How can a small helical protein hold on to a surface where oily and charged side chains lie close together? The target, a RelE/ParE family toxin of a type II toxin-antitoxin system from the DPANN group, presents strands bearing isoleucine, leucine and acidic residues beside a lysine-bearing helix. A binder must cover nonpolar surface while leaving charges either paired or in water. Nothing here is measured: all structures and outcomes are computed predictions.

The target's sequence: MKKPVAVIYVGEAKEAHLRLQKIAEEEKSKGITNSDNQRILNSLKQKEEILKSDPQYGDHIPRKYLNRKIIKKYGTDSIWRLEITGFWRALYTLTGDVVEIQALILDIMNHDDYSKLFGYRKK

The starting 78-residue minibinder: MMSFDELKQEMLELYEEKKKKYGDENAAVVNNAVKILFVRVSRLAEHADKLSEEERQKIIKKLRARFLRFLRKYFPDQ

Computed backbone of the complex, before any changes:
Amino acid sequence: MKKPVAVIYVGEAKEAHLRLQKIAEEEKSKGITNSDNQRILNSLKQKEEILKSDPQYGDHIPRKYLNRKIIKKYGTDSIWRLEITGFWRALYTLTGDVVEIQALILDIMNHDDYSKLFGYRKK
Amino acid sequence: MMSFDELKQEMLELYEEKKKKYGDENAAVVNNAVKILFVRVSRLAEHADKLSEEERQKIIKKLRARFLRFLRKYFPDQ
Repeated sequence: MKKPVAVIYVGEAKEAHLRLQKIAEEEKSKGITNSDNQRILNSLKQKEEILKSDPQYGDHIPRKYLNRKIIKKYGTDSIWRLEITGFWRALYTLTGDVVEIQALILDIMNHDDYSKLFGYRKK
Repeated sequence: MMSFDELKQEMLELYEEKKKKYGDENAAVVNNAVKILFVRVSRLAEHADKLSEEERQKIIKKLRARFLRFLRKYFPDQ
């Protein structure tokens, strides 16, 4: 029997998700359709359903790419990356208990912010 | 016997104690690890009726110990 999977937005991702929802509602009330904000929100919704069926759908970021600053920022050393539309990415972690698996969305960021956070340097 | 809600309350009290001692800036850093653990405890409180009392107490002991380890790691005694 398969445990249910809950997708939960945490911290900064929770606030970003709420902002996206509010903006999308305001855009719809003004007759705006298919905006970047609406596309991001719809993609998040689609990816939530995918995670509920397959919580390991994203890419597990190898620990060697997680410096101390990143681990401290998100409070975990087990981080997954999930591609969303428009070169946006969400970061999530998997946790849980005997009742359920929890996919905790830790951050929602564009490509530039993701690249800055994980930094690429040749030495 | 401790409930998940009582564990959540104890965690809040201990977190606020550390926040007072180390200031808001340090509390913000620890906050993400603690937020994850608060989410876990809150979800278990919502589903407590799906667990036996023995299972609840076992989980409470494990989560409480983990929370205290997080506090020691990020607010070490001097």

The binder meets the target mainly through its second helix. Each mutant is made from, and compared with, the best design so far, called the template.

## Position 59

What happens if the binder's isoleucine 59 changes to leucine? Predicted binding is essentially unchanged, and the template stays. Either side chain only grazes the target's Val98 from the third helix, so exchanging these similar hydrophobic residues probably alters little.

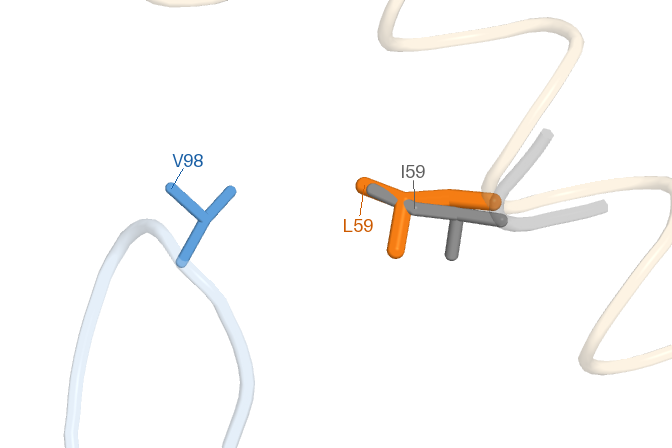
Isoleucine 59 to leucine beside the target's Val98, with the old side chain gray, the new one orange and the target blue. Only one of the repeated predictions is pictured each time, with dashes for its possible hydrogen bonds; the discussion ignores those that don't recur across predictions.

## Position 32

How does changing asparagine 32 to lysine fare? Predicted binding is far weaker. In the second helix, Asn32 hydrogen-bonds to the backbone of the target's Lys73 and rests against its Tyr74. The mutant cannot be placed reliably, perhaps because lysine fits that backbone poorly and brings positive charge near the target's lysines.

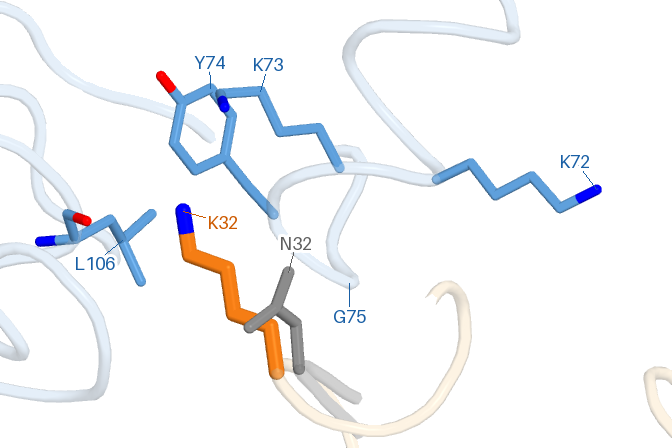
Asparagine 32 to lysine, overlaid on the template's pose near the target's Lys72, Lys73 and Tyr74.

## Positions 29 and 43

What about valine 29 to tyrosine with arginine 43 to asparagine? The pair is expected to hurt greatly, and no dependable complex emerges. Both sit in the second helix, where Val29 touches the target's Lys72, while Arg43 lies against the target's Ile8 and Gln102 and forms a salt bridge with its Glu100. Losing that charge pair is a plausible cause, though either edit could contribute.

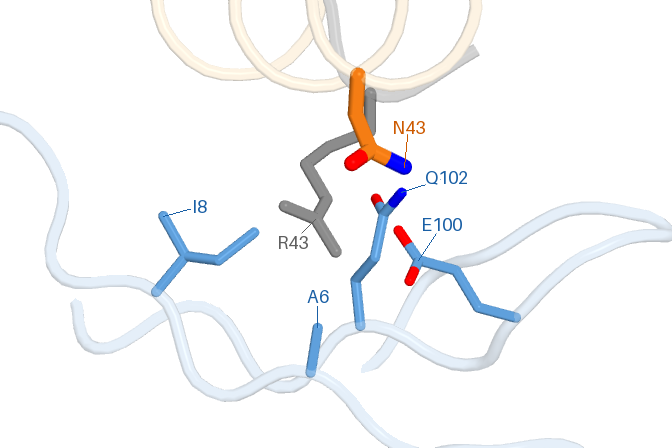
Arginine 43 to asparagine, overlaid on the template's pose near the target's Ile8, Glu100 and Gln102.

## Positions 29 and 33

What follows from valine 29 to isoleucine plus alanine 33 to proline? The mutant is predicted to bind worse. The two positions still touch the target's Lys72 and Gly75, respectively, so contacts do not explain it. Proline lacks the backbone hydrogen that a helix uses and may strain the second helix.

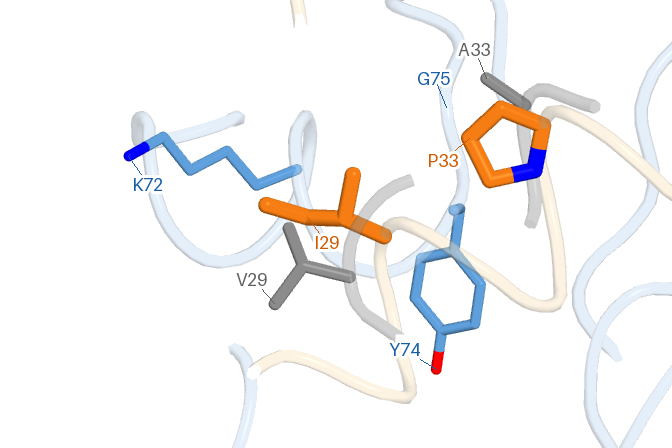
Alanine 33 to proline and valine 29 to isoleucine near the target's Lys72 and Gly75.

## Positions 35 and 43

How does lysine 35 to aspartate combine with arginine 43 to tyrosine? Predicted binding is sharply reduced, leaving the binder's placement uncertain. In the template, Lys35 of the second helix leans on the target's Gly11. The edits remove positive charge near an acidic stretch, and tyrosine cannot form the salt bridge with the target's Glu100; either effect may matter.

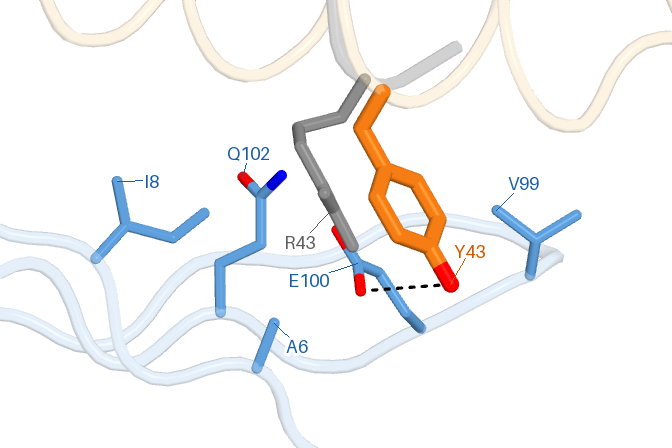
Arginine 43 to tyrosine near the target's Ile8, Glu100 and Gln102.

## Position 43

What does arginine 43 to histidine do alone? It makes predicted binding far weaker, with no convincing bound arrangement. This time the effect belongs to one position. Histidine is shorter and mostly neutral, so it probably cannot both lie along the target's Ile8 and pair with its Glu100.

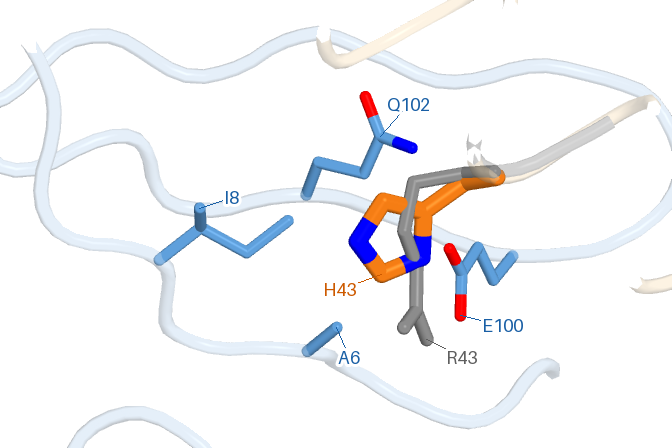
Arginine 43 to histidine beside the target's Ile8, Glu100 and Gln102.

## Positions 36 and 44

What comes of isoleucine 36 to aspartate with leucine 44 to phenylalanine? This mutant is predicted to bind much worse and has no trustworthy placement. From the template's second helix, Ile36 meets the target's Leu104 and Leu44 meets its Asp97. Burying aspartate against leucine is likely costly, although the bulkier phenylalanine may share the blame.

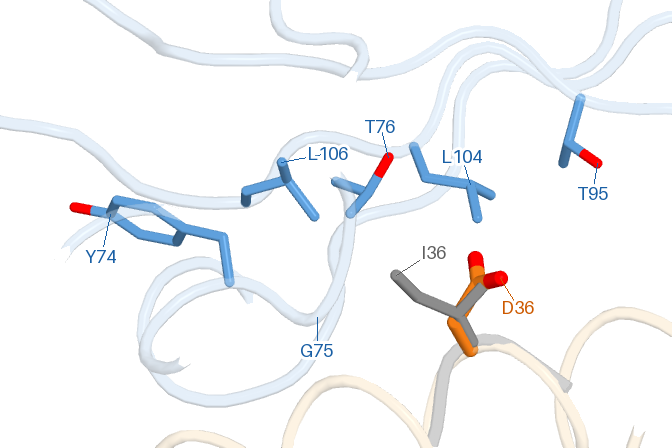
Isoleucine 36 to aspartate, overlaid on the template's pose near the target's Tyr74, Leu104 and Leu106.

## Positions 33 and 36

And if isoleucine 36 to aspartate comes with alanine 33 to glycine? Predicted binding is again far weaker, and the complex is uncertain. Ala33 normally sits against the target's Gly75, and glycine may loosen the helix there. The repeated loss casts suspicion on Asp36, though it is not tested alone.

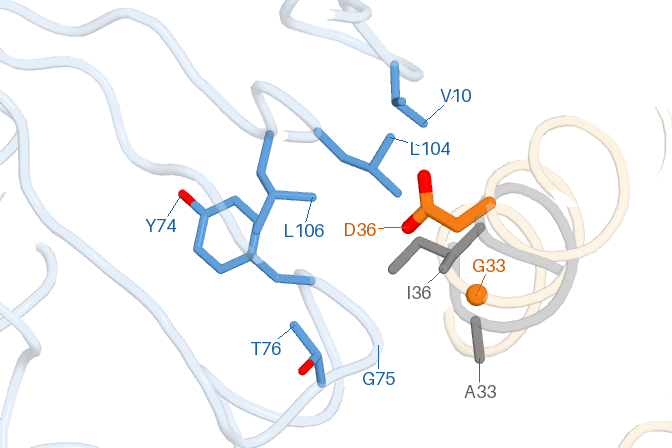
Isoleucine 36 to aspartate and alanine 33 to glycine, overlaid on the template's pose near the target's Gly75 and Leu104.

## Positions 29 and 51

How does valine 29 to glutamate fare with leucine 51 to phenylalanine? Predicted binding is stronger, and this mutant becomes the template. Glu29 gives up valine's contact with the target's Lys72 and finds no stable partner. In the loop after the second helix, Phe51 keeps leucine's contacts with the target's Val98 and Val99 and adds its Asp97. The broader ring may cover that surface better, but the edits cannot be credited separately.

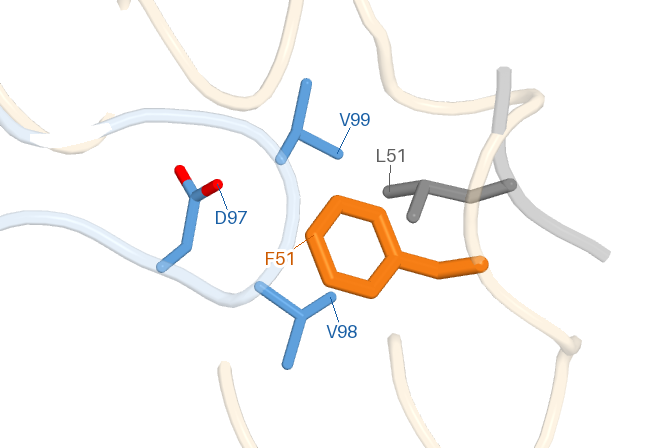
Leucine 51 to phenylalanine beside the target's Asp97, Val98 and Val99.

## Positions 43 and 47

What about arginine 43 to glutamate with histidine 47 to tyrosine? Together they are expected to hurt badly, leaving no reliable pose. The template's His47, late in the second helix, hydrogen-bonds to the target's Asp97 and touches its Val99 and Glu100. Glu43 would probably repel that same Glu100, while tyrosine's share is unknown.

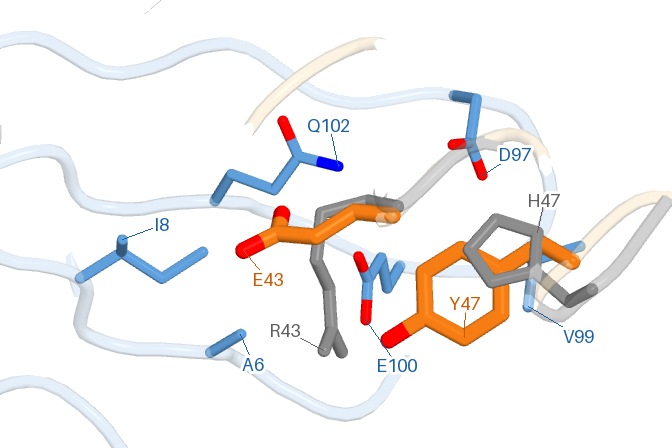
Arginine 43 to glutamate and histidine 47 to tyrosine, overlaid on the template's pose near the target's Asp97, Val99 and Glu100.

## Positions 33 and 43

What happens when alanine 33 to threonine joins arginine 43 to histidine? Predicted binding is greatly reduced, and the binder's position is unclear. Threonine might crowd the target's Gly75, but His43 alone had a similar effect earlier, so losing arginine's contacts may be explanation enough.

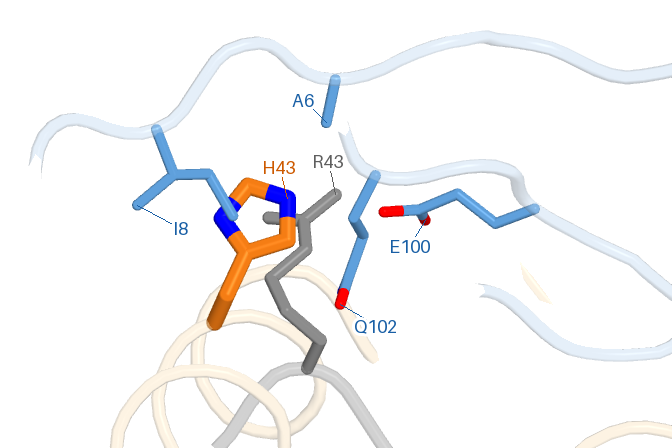
Arginine 43 to histidine near the target's Ala6, Ile8, Glu100 and Gln102.

## Position 40

What does arginine 40 to valine do? Predicted binding is improved, and the edit enters the template. Arg40, in the second helix, lies against and hydrogen-bonds to the target's Thr95, whereas valine only brushes its Thr95 and Leu104.

Elsewhere, the binder's Asn32 gains a hydrogen bond to the backbone of the target's Glu12 and leaves its Tyr74. The binder's Ala33 trades the target's Gly75 for that Tyr74 and forms a backbone-to-backbone hydrogen bond with its Lys73, while the binder's Ile36 loses the target's Leu104. A smaller side chain may let the helix settle differently.

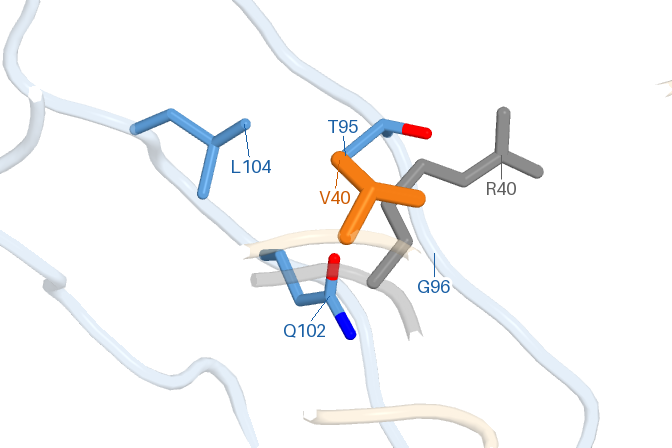
Arginine 40 to valine near the target's Thr95 and Leu104.

## Positions 35 and 70

How does lysine 35 to histidine pair with phenylalanine 70 to isoleucine? The mutant is predicted to bind worse. Lys35 has no stable contact in this template, while His35 touches the target's Val10 and Gly11, hydrogen-bonding to the latter's backbone. In the third helix, Ile70 loses phenylalanine's light touch on the target's Lys72 and Gly75.

The binder also gains packing on the target's Leu104, Ile8 and Val99, but its Val30 and Ala33 lose contacts along the target's Lys72 to Tyr74. Those losses may outweigh the gains.

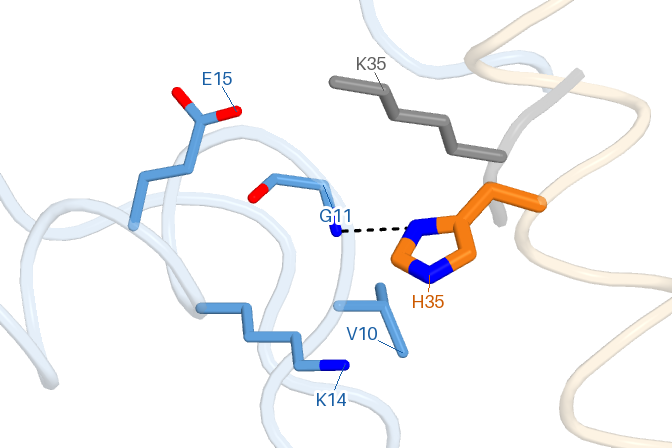
Lysine 35 to histidine beside the target's Val10, Gly11 and Glu15.

## Positions 31 and 63

What follows from asparagine 31 to serine with leucine 63 to tyrosine? Predicted binding is weaker. Position 31, in the second helix, makes no lasting target contact with either side chain. In the third helix, Tyr63 just reaches the target's Thr95 and Gly96, where leucine had no stable contact. These small changes do not explain the result.

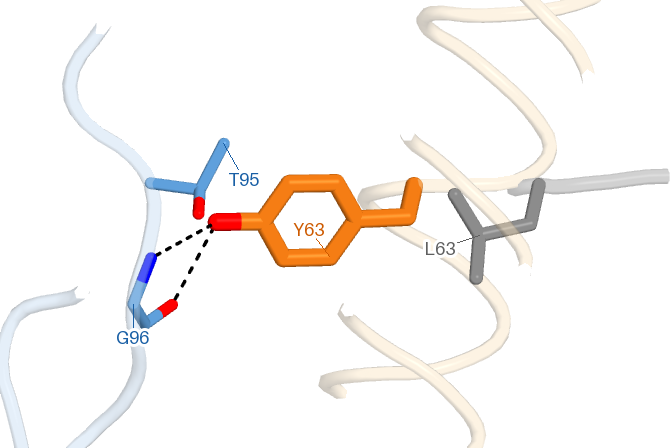
Leucine 63 to tyrosine near the target's Thr95 and Gly96.

## Positions 43 and 74

What about changing the binder's arginine 43 to tyrosine and its tyrosine 74 to phenylalanine? Predicted binding is much weaker, with no credible complex. The binder's Tyr74, in the third helix, rests on the target's Lys72. Phenylalanine keeps the ring, so the likelier cause is losing Arg43's salt bridge to the target's Glu100.

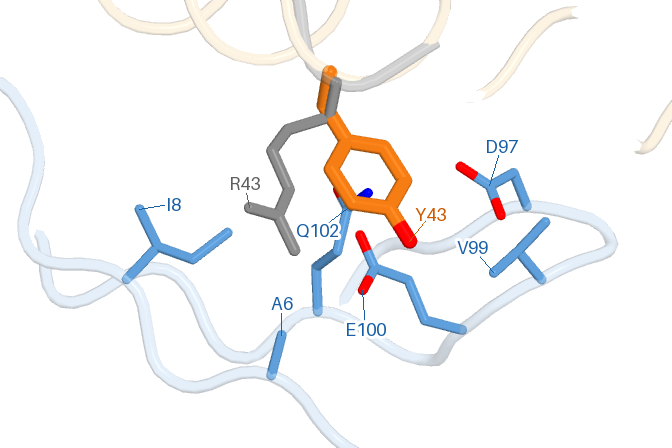
Arginine 43 to tyrosine, overlaid on the template's pose near the target's Ile8, Glu100 and Gln102.

## Positions 47 and 63

How does histidine 47 to asparagine fare with leucine 63 to tyrosine? The pair is expected to help, and both edits join the template. Asn47 loses histidine's hydrogen bond to the target's Asp97 and only skims its Val99 and Glu100, while Tyr63 grazes its Thr95. The binder's Phe51 regains contact with the target's Val99, and its Leu44 leaves Asp97. Tyr63 also appears in a mutant with weaker predicted binding, so the accompanying edit seems to matter; the smaller Asn47 may give Phe51 room.

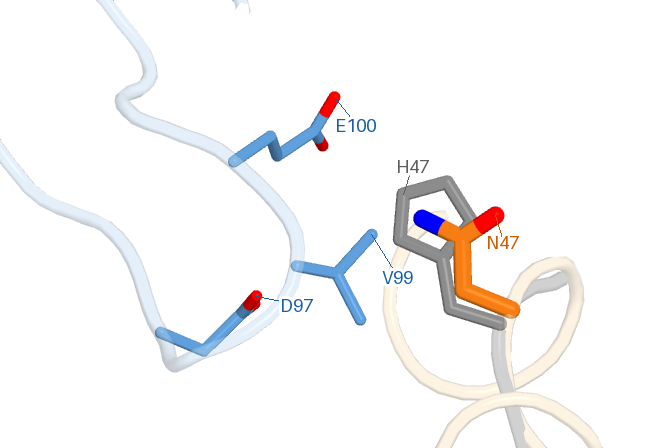
Histidine 47 to asparagine near the target's Asp97, Val99 and Glu100.

## Positions 32 and 73

What comes of changing the binder's asparagine 32 to valine and its lysine 73 to tyrosine? Predicted binding is reduced. Val32 touches the target's Tyr74 but cannot make asparagine's hydrogen bonds to the backbone of its Glu12 and Lys73. Tyr73, in the third helix, newly reaches the target's Lys72, and packing appears on its Ile8, Gln102 and Val99. However, the binder's Val30 and Ala33 again lose their hold on the target's Lys72 to Tyr74, suggesting that extra packing does not replace this network.

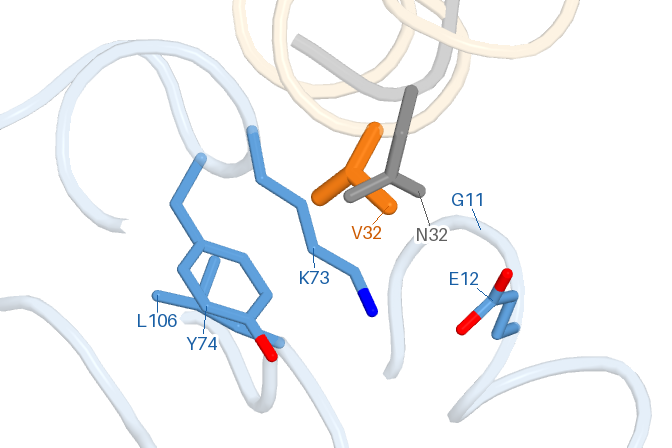
Asparagine 32 to valine beside the target's Glu12, Lys73 and Tyr74.

## The resulting design

The best design carries valine 29 to glutamate, arginine 40 to valine, histidine 47 to asparagine, leucine 51 to phenylalanine and leucine 63 to tyrosine. It is predicted to bind far better than the starting design, and its interface is modelled with confidence.

Its sequence: MMSFDELKQEMLELYEEKKKKYGDENAAEVNNAVKILFVVVSRLAENADKFSEEERQKIIKKYRARFLRFLRKYFPDQ

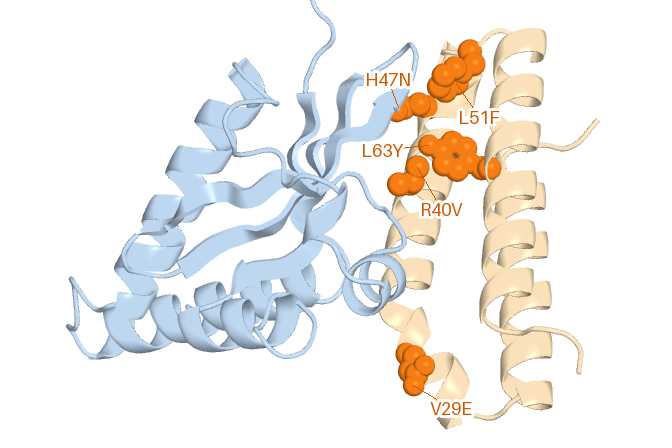
The final complex, with the target pale blue, the binder pale orange and side chains that differ from the start as orange spheres.

## What the target wants

The predictions most clearly favor arginine at binder position 43, long enough to lie on the target's Ile8 and charged to pair with its Glu100. They also favor Asn32 and a small Ala33, both hydrogen-bonded to the target's backbone. Between these anchors, the binder's hydrophobic Ile36 covers the target's Val10, Tyr74 and Leu106, with its Val39 also on Val10.

Compact valine is preferred to arginine at position 40. Phe51 over the target's Asp97 to Val99, Asn47, Tyr63 and Glu29, which forms a salt bridge with the target's Lys72 in the final model, are supported only by paired edits. The predictions argue against replacing Arg43 or putting lysine at 32 and, less directly, against aspartate at 36, proline at 33, or trading the hold on the target's Lys72 to Tyr74 for packing elsewhere.